# Side-chain substitutions in a minibinder directed at a Penicillium thioesterase domain

The target was a thioesterase domain-containing protein from Penicillium, and the sequence used may represent only one domain of it.

Target sequence: MMNSLLQGYRPTFKPHPLGREAESLLLLSPAQQMCYYNGKLFGGYIALLMDRIIADCCKPAVTAYLNTSYLQSVPPTAPILLRAWPDRVEGRKIFLKGSLQIPGKASQDWIEAVKTEALFIGPKDPE

The site comprised the target's N-terminal loop, a largely looped stretch from Pro30 to Phe42, the helix from Gly43 to Arg52, and strand residues between Thr63 and Tyr70. The binder, 75 residues long, faced it with two helices and their connecting loop.

Starting binder sequence: MSIKVEVKENDGGTVTVKVTLDEDDKDNPSARQLLRKLRFYANAAFAQHPDDPSEFKEILERFLKMAIEIYKELQ

Co-folded model of the target and the binder:
Amino acid sequence: MMNSLLQGYRPTFKPHPLGREAESLLLLSPAQQMCYYNGKLFGGYIALLMDRIIADCCKPAVTAYLNTSYLQSVPPTAPILLRAWPDRVEGRKIFLKGSLQIPGKASQDWIEAVKTEALFIGPKDPE
Amino acid sequence: MSIKVEVKENDGGTVTVKVTLDEDDKDNPSARQLLRKLRFYANAAFAQHPDDPSEFKEILERFLKMAIEIYKELQ
Repeated sequence: MMNSLLQGYRPTFKPHPLGREAESLLLLSPAQQMCYYNGKLFGGYIALLMDRIIADCCKPAVTAYLNTSYLQSVPPTAPILLRAWPDRVEGRKIFLKGSLQIPGKASQDWIEAVKTEALFIGPKDPE
Repeated sequence: MSIKVEVKENDGGTVTVKVTLDEDDKDNPSARQLLRKLRFYANAAFAQHPDDPSEFKEILERFLKMAIEIYKELQ
């Protein structure tokens, strides 16, 4: 059985002063119908993708919060660019930012459709 | 690990979601983390301001069930 919610998700990484940045270009297929609601990308799926790309920026840790802001709808035919990077680290607290971008028409190559702010907590010994 | 998902369309066009753990899983840290993640995803879905409660109920329920299966495979 194929896992369709993560089909096509392939993160790449580059160094960041606080760890690493993660990026994944995603092209959804028609077989991923549950990823769409009313002609646009389903918000629950957006949150899952953002949680995943953000988690890939840091060590295994637990999600403390994930706050997602929808700036504009994501059309079903658009490629999406997922990006995540650490914002600051305070002990076990890892504050991260996420972005879902789509192609722009007038002002730049990519525009931000969704932004996410997250806090992940690293384990303490002997946890 | 057993997580139960119930999604209801109510009179008046609202949708409610209930995600619960079996008694055996209440002390399981992995189960509690998955429960937290599912609630974050559901809250994000509601924040898109859905306008067709029947369609939204159907998609949300299917999505949450698939998200549970993905999480189990990654353990």

All structures and binding outcomes described here came from computational prediction, not from measurement. Each round was compared with the parent sequence, the best design up to that point. Substitutions were always in the binder, and target residues are identified as such.

## Round 1: alanine in place of Pro50 and Phe63

These substitutions were predicted to impair binding severely, and the variant could not be placed with confidence. Pro50, in the loop, had rested on target Tyr37. Phe63, in the second helix, had packed against target Leu5, Phe42, Gly44, Tyr45 and Leu48. A methyl group could hardly fill that hydrophobic surface, so losing the ring was the likelier cause, although it was not tested alone.

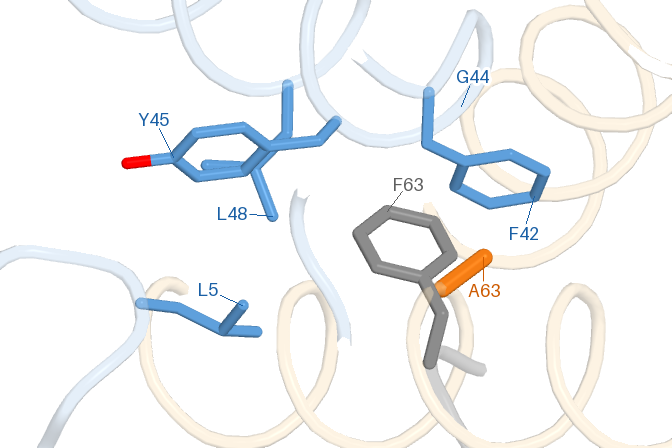
Alanine in place of Phe63, laid onto the parent's pose near target Leu5, Phe42, Tyr45 and Leu48, with the old side chain gray, the new one orange and target residues blue. Only one of the repeated predictions is pictured each time, with dashes for its possible hydrogen bonds; the description keeps to bonds found in a majority of the models.

## Round 2: tyrosine in place of Ala44, phenylalanine in place of Asp51

Computed binding went down sharply. The backbone of Ala44, in the first helix, had hydrogen-bonded to target Tyr70. The tyrosine instead packed on target Ala47, Leu66, Thr68 and Tyr70 and bonded to the strand backbone. Phe51 only grazed target Tyr37, which lost its contacts with binder positions 50 to 52. The added bulk may have displaced the loop.

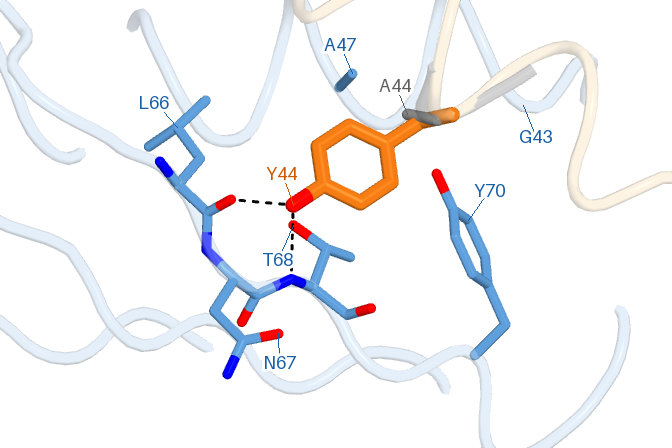
Tyrosine in place of Ala44, with target Ala47, Leu66, Asn67, Thr68 and Tyr70.

## Round 3: aspartate in place of Glu55, tyrosine in place of Phe56

This pair, in the second helix, was predicted to be damaging. Tyr56 kept the packing on target Tyr37 and Phe42, but the shorter Asp55 scarcely reached target Tyr37, on which the glutamate had lain. The binder's loop again lost its hydrogen bonds to that ring, and new contacts from binder His49 and Tyr71 apparently did not compensate.

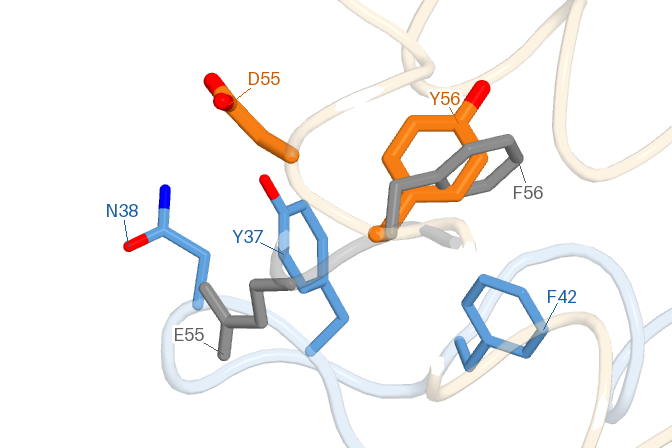
Tyrosine in place of Phe56 and aspartate in place of Glu55, beside target Tyr37, Asn38 and Phe42.

## Round 4: valine in place of Gln33 and Asp51

Computed binding went down. Gln33, in the first helix, had packed on target Val62, and the backbone of Asp51 had bonded to target Tyr37; neither valine held a steady contact. Binder His49 moved against the target, while the hydrogen bonds from binder Ala44 to target Tyr70 and from binder Gln48 to target Leu41 disappeared, suggesting a shifted first helix.

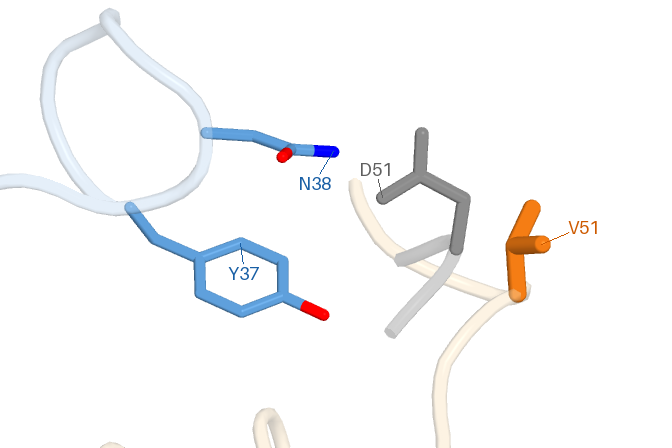
Valine in place of Asp51, near target Tyr37 and Asn38.

## Round 5: phenylalanine in place of Arg36, glutamine in place of Tyr41

The prediction was a large loss of binding, with no reliable arrangement of the complex. Arg36 had only brushed target Thr63 and Ala64. Tyr41 had packed on target Ala47, Leu48 and Asp51 and hydrogen-bonded to that aspartate. Glutamine can form such a bond but lacks the ring's reach and broad face, which may explain the result.

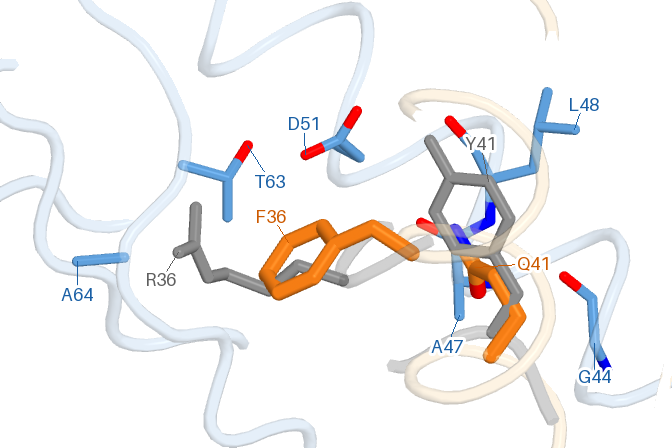
Glutamine in place of Tyr41 and phenylalanine in place of Arg36, with target Ala47, Leu48, Asp51, Thr63 and Ala64.

## Round 6: leucine in place of Ala45, methionine in place of Phe63

These substitutions were predicted to be highly damaging and left the binder's position uncertain. Both original residues had packed on target Phe42, from opposite binder helices. Leucine may have crowded a space suited to alanine, and flexible methionine may have been a poor substitute for a flat ring.

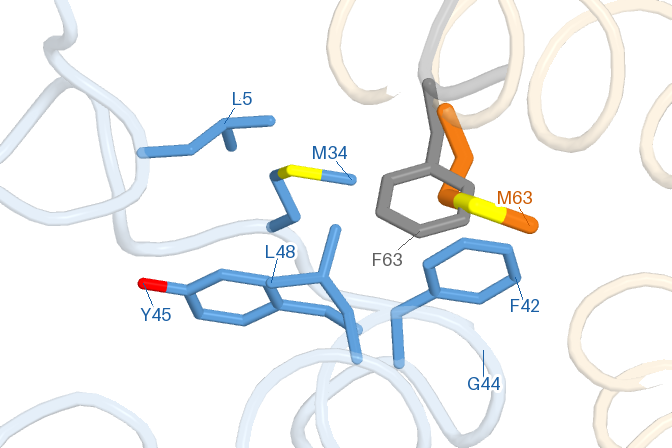
Methionine in place of Phe63, among target Leu5, Met34, Phe42, Tyr45 and Leu48.

## Round 7: threonine in place of Gln48, lysine in place of Ile59

Computed binding fell steeply, and no dependable complex emerged. Gln48, at the end of the first helix, had hydrogen-bonded to the backbone of target Leu41 and Gly43 and packed on target Tyr70. Threonine was probably too short to do the same. Lysine, meanwhile, introduced a charge where Ile59 had lain against target Tyr37 and Phe42.

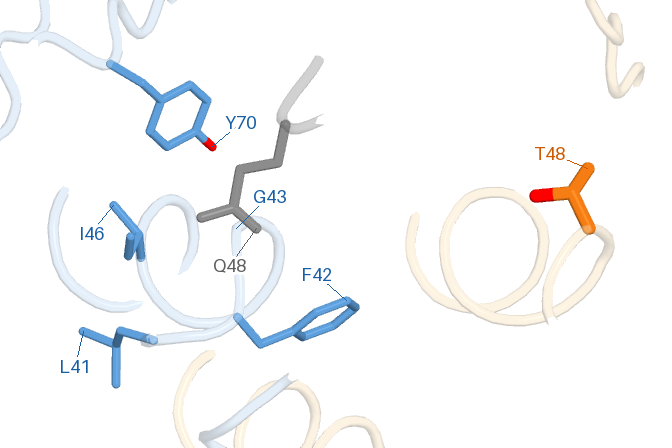
Threonine in place of Gln48, laid onto the parent's pose near target Leu41, Gly43 and Tyr70.

## Round 8: arginine in place of Ala47, asparagine in place of Asp52

Both were predicted to be tolerated, without benefit. Ala47 had lain at the edge of target Tyr70, whereas arginine packed on that ring and bonded to target Asn67 and the backbone of target Thr68. Such exposed hydrogen bonds may gain little over bonds to water. Asn52 preserved the backbone bond to target Tyr37.

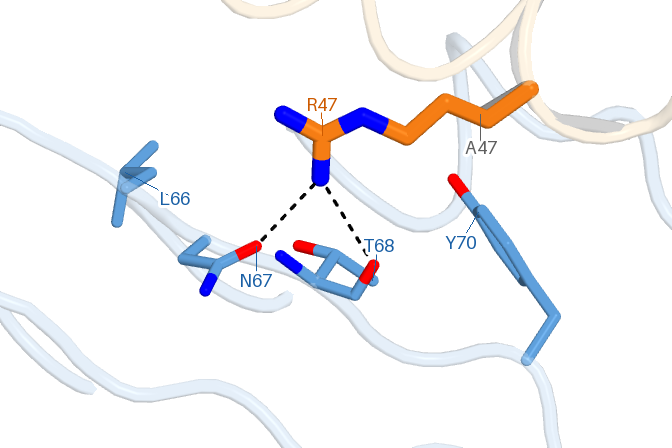
Arginine in place of Ala47, alongside target Asn67, Thr68 and Tyr70.

## Round 9: valine in place of Pro50, tryptophan in place of Ile70

Computed binding was essentially unchanged. Val50 made less contact with target Tyr37 than proline had. In the second helix, Trp70 kept the packing on target Leu5 and Leu6 and exchanged target Asn3 for Leu48, while binder Gln33 left target Val62. The position apparently had room for a large ring, with no evident gain.

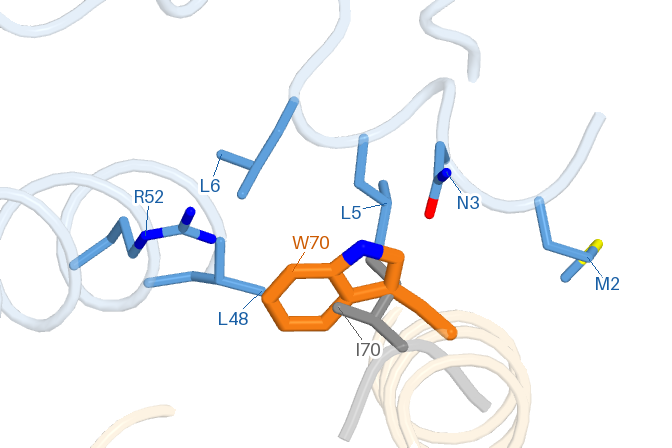
Tryptophan in place of Ile70, with target Asn3, Leu5, Leu6 and Leu48.

## Round 10: aspartate in place of Gln33, isoleucine in place of Phe40

This combination was predicted to be neutral. Asp33 gave up the contact with target Val62. Phe40 had lain across target Thr63, Ala64 and Tyr65, and the smaller isoleucine packed on target Leu66 instead, suggesting that this strand did not require an aromatic partner. The starting design remained the parent sequence.

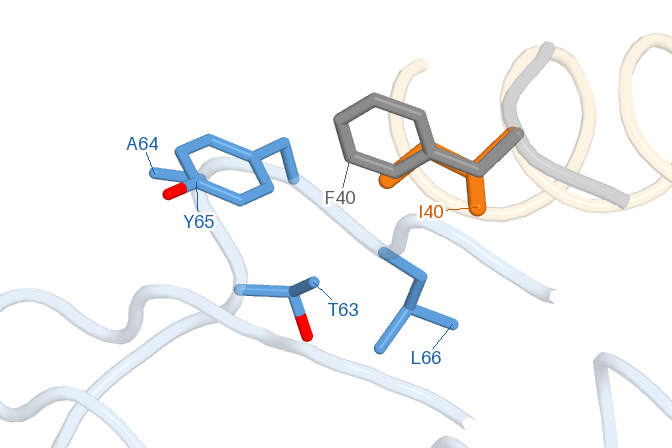
Isoleucine in place of Phe40, against the target strand from Thr63 to Leu66.

## Round 11: asparagine in place of Met1, threonine in place of Ile70

These substitutions were predicted to improve binding, and both entered the parent sequence. Position 1 had no lasting target contact before or after. Thr70 lost isoleucine's contact with target Asn3 but still packed on target Leu5 and Leu6, and added a hydrogen bond to the backbone of target Leu5. Threonine's methyl and hydroxyl plausibly suited a loop offering both greasy side chains and exposed backbone, though its effect was not isolated.

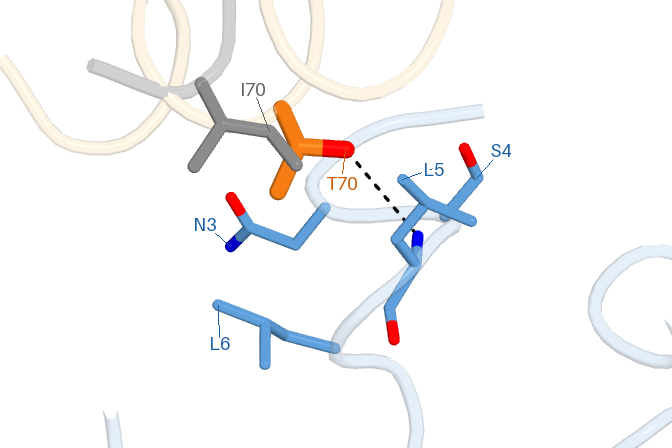
Threonine in place of Ile70, beside target Asn3, Ser4, Leu5 and Leu6.

## Round 12: alanine in place of Phe40, tyrosine in place of Leu60

Against the new parent sequence, computed binding went down markedly. Ala40 no longer reached the target strand that phenylalanine had covered. Tyr60, in the second helix, packed on target Phe42 as leucine had. The uncovered strand was the more visible defect, but the larger ring at position 60 may also have contributed.

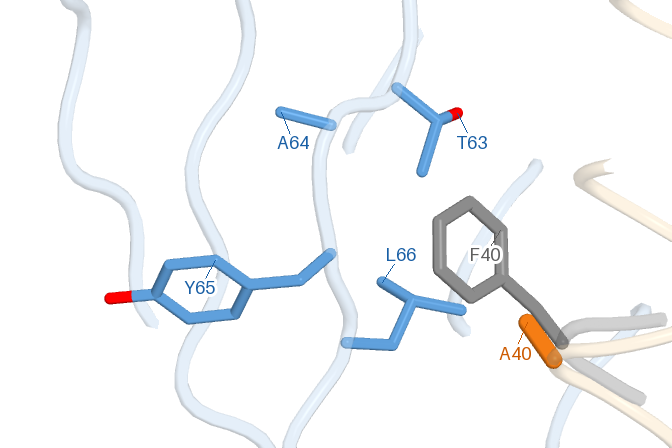
Alanine in place of Phe40, facing target Thr63, Ala64, Tyr65 and Leu66.

## Round 13: lysine in place of Arg36, phenylalanine in place of Pro50

The pair was predicted to be tolerated but was not retained. In this parent sequence Arg36 bonded to the backbone of target Thr63, and Pro50 had no stable contact. Lysine lost that bond, while Phe50 packed on target Tyr36 and the backbone of binder His49 bonded to target Lys40. The changes may have offset one another.

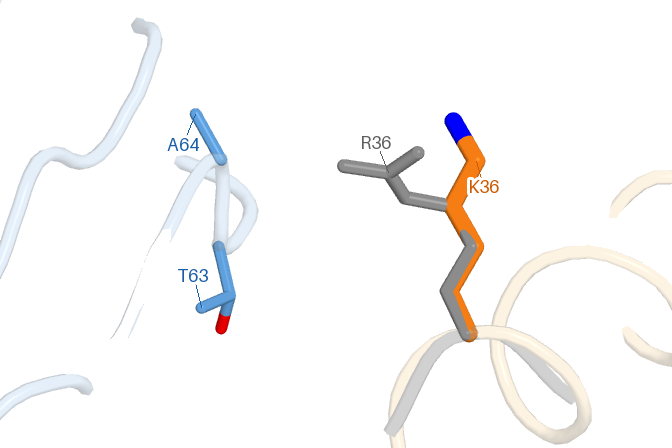
Lysine in place of Arg36, near target Thr63 and Ala64.

## Round 14: leucine in place of Gln48, arginine in place of Leu60

These substitutions were predicted to impair binding greatly, and the complex could not be modelled confidently. Gln48 had packed on target Lys40, Gly43 and Tyr70 and bonded to the glycine's backbone, a bond that leucine's side chain cannot make. Arginine brought a charge to where Leu60 had met target Phe42. Either mismatch could have been responsible.

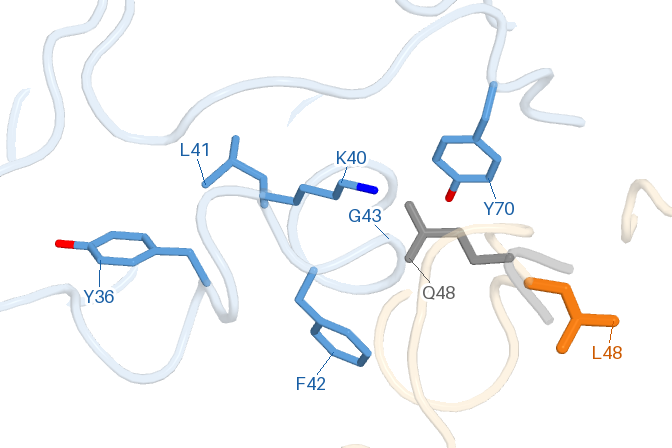
Leucine in place of Gln48, with target Lys40, Leu41, Gly43 and Tyr70.

## Round 15: methionine in place of Leu60, tyrosine in place of Arg62

Computed binding held level, and the parent sequence was kept. Methionine, flexible and nonpolar, preserved the packing on target Phe42. Arg62 had lain on target Met34; tyrosine did likewise, also reaching target Cys35 and bonding to the backbone of target Ala31. The extra contacts brought no predicted advantage.

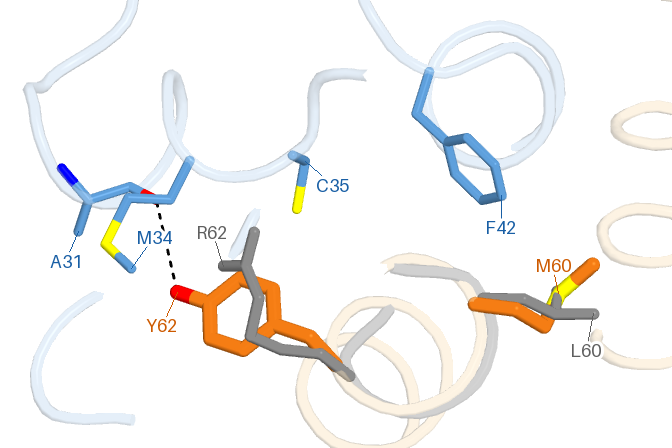
Tyrosine in place of Arg62 and methionine in place of Leu60, with target Ala31, Met34, Cys35 and Phe42.

## Round 16: phenylalanine in place of Ile59, serine in place of Ala67

This pair was predicted to be strongly damaging. Ile59 had packed on target Cys35 and Phe42, whereas phenylalanine met target Met34, Tyr36 and Phe42. Binder Gln48 lost its packing on target Tyr70, and binder Glu55 on target Tyr37, as though the ring had wedged the surfaces apart. Ser67, like alanine, only skimmed target Leu5 and Leu48, but its polarity there may also have been unfavorable.

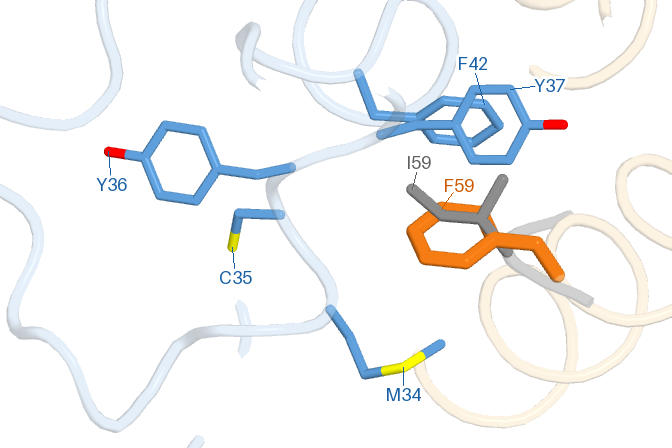
Phenylalanine in place of Ile59, among target Met34, Cys35, Tyr36, Tyr37 and Phe42.

## Round 17: phenylalanine in place of Leu60, glutamine in place of Glu73

Computed binding went down. Phe60 still packed on target Phe42, position 73 remained marginal to the target's N-terminus, and binder Tyr71 gained packing on target Leu48. These contacts did not explain the decline, though tyrosine at position 60 had also accompanied a loss.

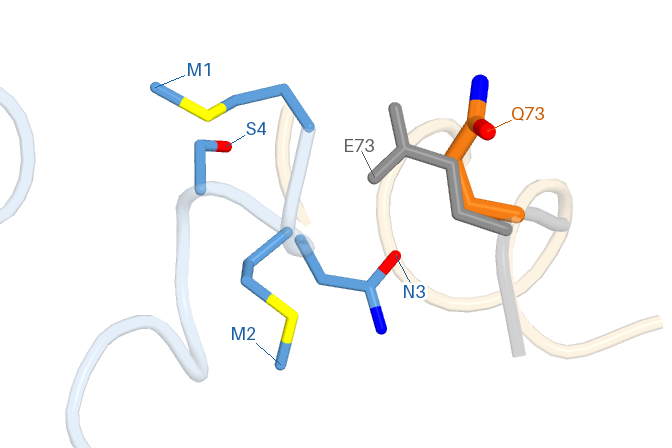
Glutamine in place of Glu73, near target Met1, Met2, Asn3 and Ser4.

## Round 18: aspartate in place of Gln33, isoleucine in place of Phe40

On the current parent sequence this pair was predicted to be advantageous, and it was carried forward. Asp33 gave up only a glancing contact with target Val62. Ile40 packed on target Thr63 and Leu66, where phenylalanine had covered target Thr63 to Tyr65, and binder Gln48 gained a hydrogen bond to target Tyr36. Since the same pair had been neutral in round 10, its benefit may have depended on a slightly different seating of the binder once Asn1 and Thr70 were present.

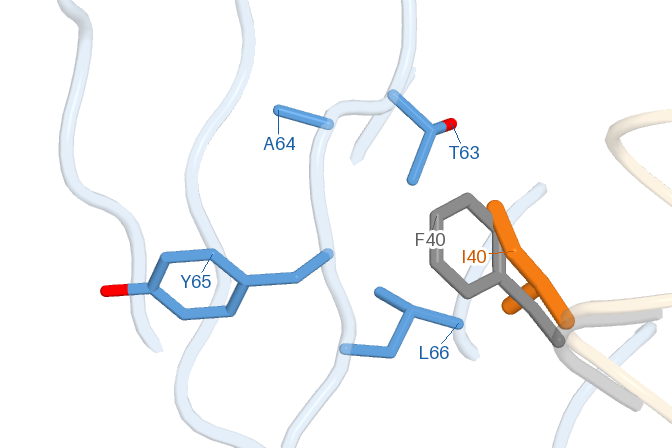
Isoleucine in place of Phe40, with target Thr63, Ala64, Tyr65 and Leu66.

## Round 19: arginine in place of Lys37, lysine in place of Ile59

These substitutions were predicted to impair binding. Arg37 kept lysine's salt bridge to target Asp51 and bonded to target Thr63, but approached the like charge of target Arg52. Ile59 had packed on target Tyr36 and Phe42; lysine packed on target Met34, Tyr37 and Phe42 and bonded to nearby backbone. Despite gains elsewhere, hydrogen bonds from binder Arg36, Ala44 and Gln48 were lost. Charge repulsion and a partly buried lysine were both plausible causes.

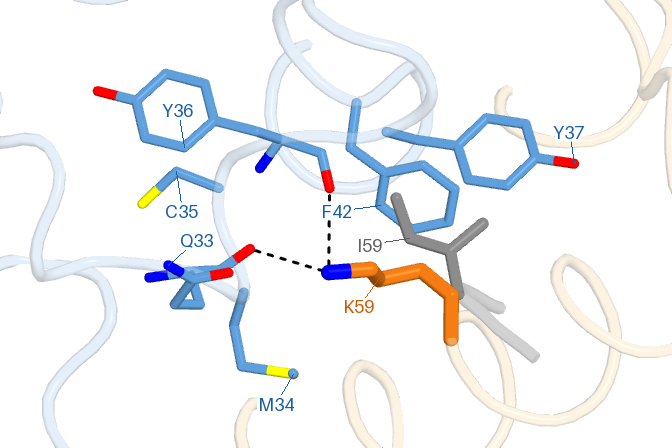
Lysine in place of Ile59, with target Gln33, Met34, Tyr36, Tyr37 and Phe42.

## The resulting design

The best design was that of round 18, carrying Asn1, Asp33, Ile40 and Thr70. Its computed binding was far above that of the starting design, and its interface was predicted with confidence.

Final binder sequence: NSIKVEVKENDGGTVTVKVTLDEDDKDNPSARDLLRKLRIYANAAFAQHPDDPSEFKEILERFLKMAIETYKELQ

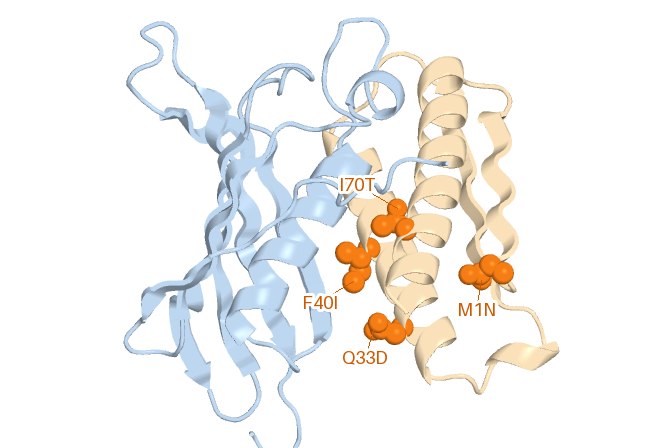
The final complex, with the target pale blue, the binder pale orange and the side chains that differ from the start as orange spheres.

## What the predictions favored at this site

Because substitutions came in pairs, preferences at single positions remained inferences. The predictions favored a hydrophobic center around target Phe42, made from the binder's aromatic Phe56 and Phe63, small Ala45, and medium aliphatic Ile59 and Leu60, with methionine tolerated at 60. Variants with a ring or a positive charge at 59 or 60, or without the ring at 63, all lost computed binding.

Along the binder's first helix, the predictions favored Lys37 and Tyr41 facing target Asp51, a small residue at 44, and the long polar Gln48 reaching the backbone of target Leu41 and Gly43. Position 40 appeared to need a substantial hydrophobic side chain against the target strand, preferably isoleucine alongside Asp33. At position 70, threonine suited the side chain and backbone of target Leu5.

Binder positions 47, 50, 52 and 62 accepted changes without predicted gain. Shortening Glu55 or making the binder's Asp51 hydrophobic accompanied predicted losses, and additional contacts were no guide to improvement when existing ones were disturbed.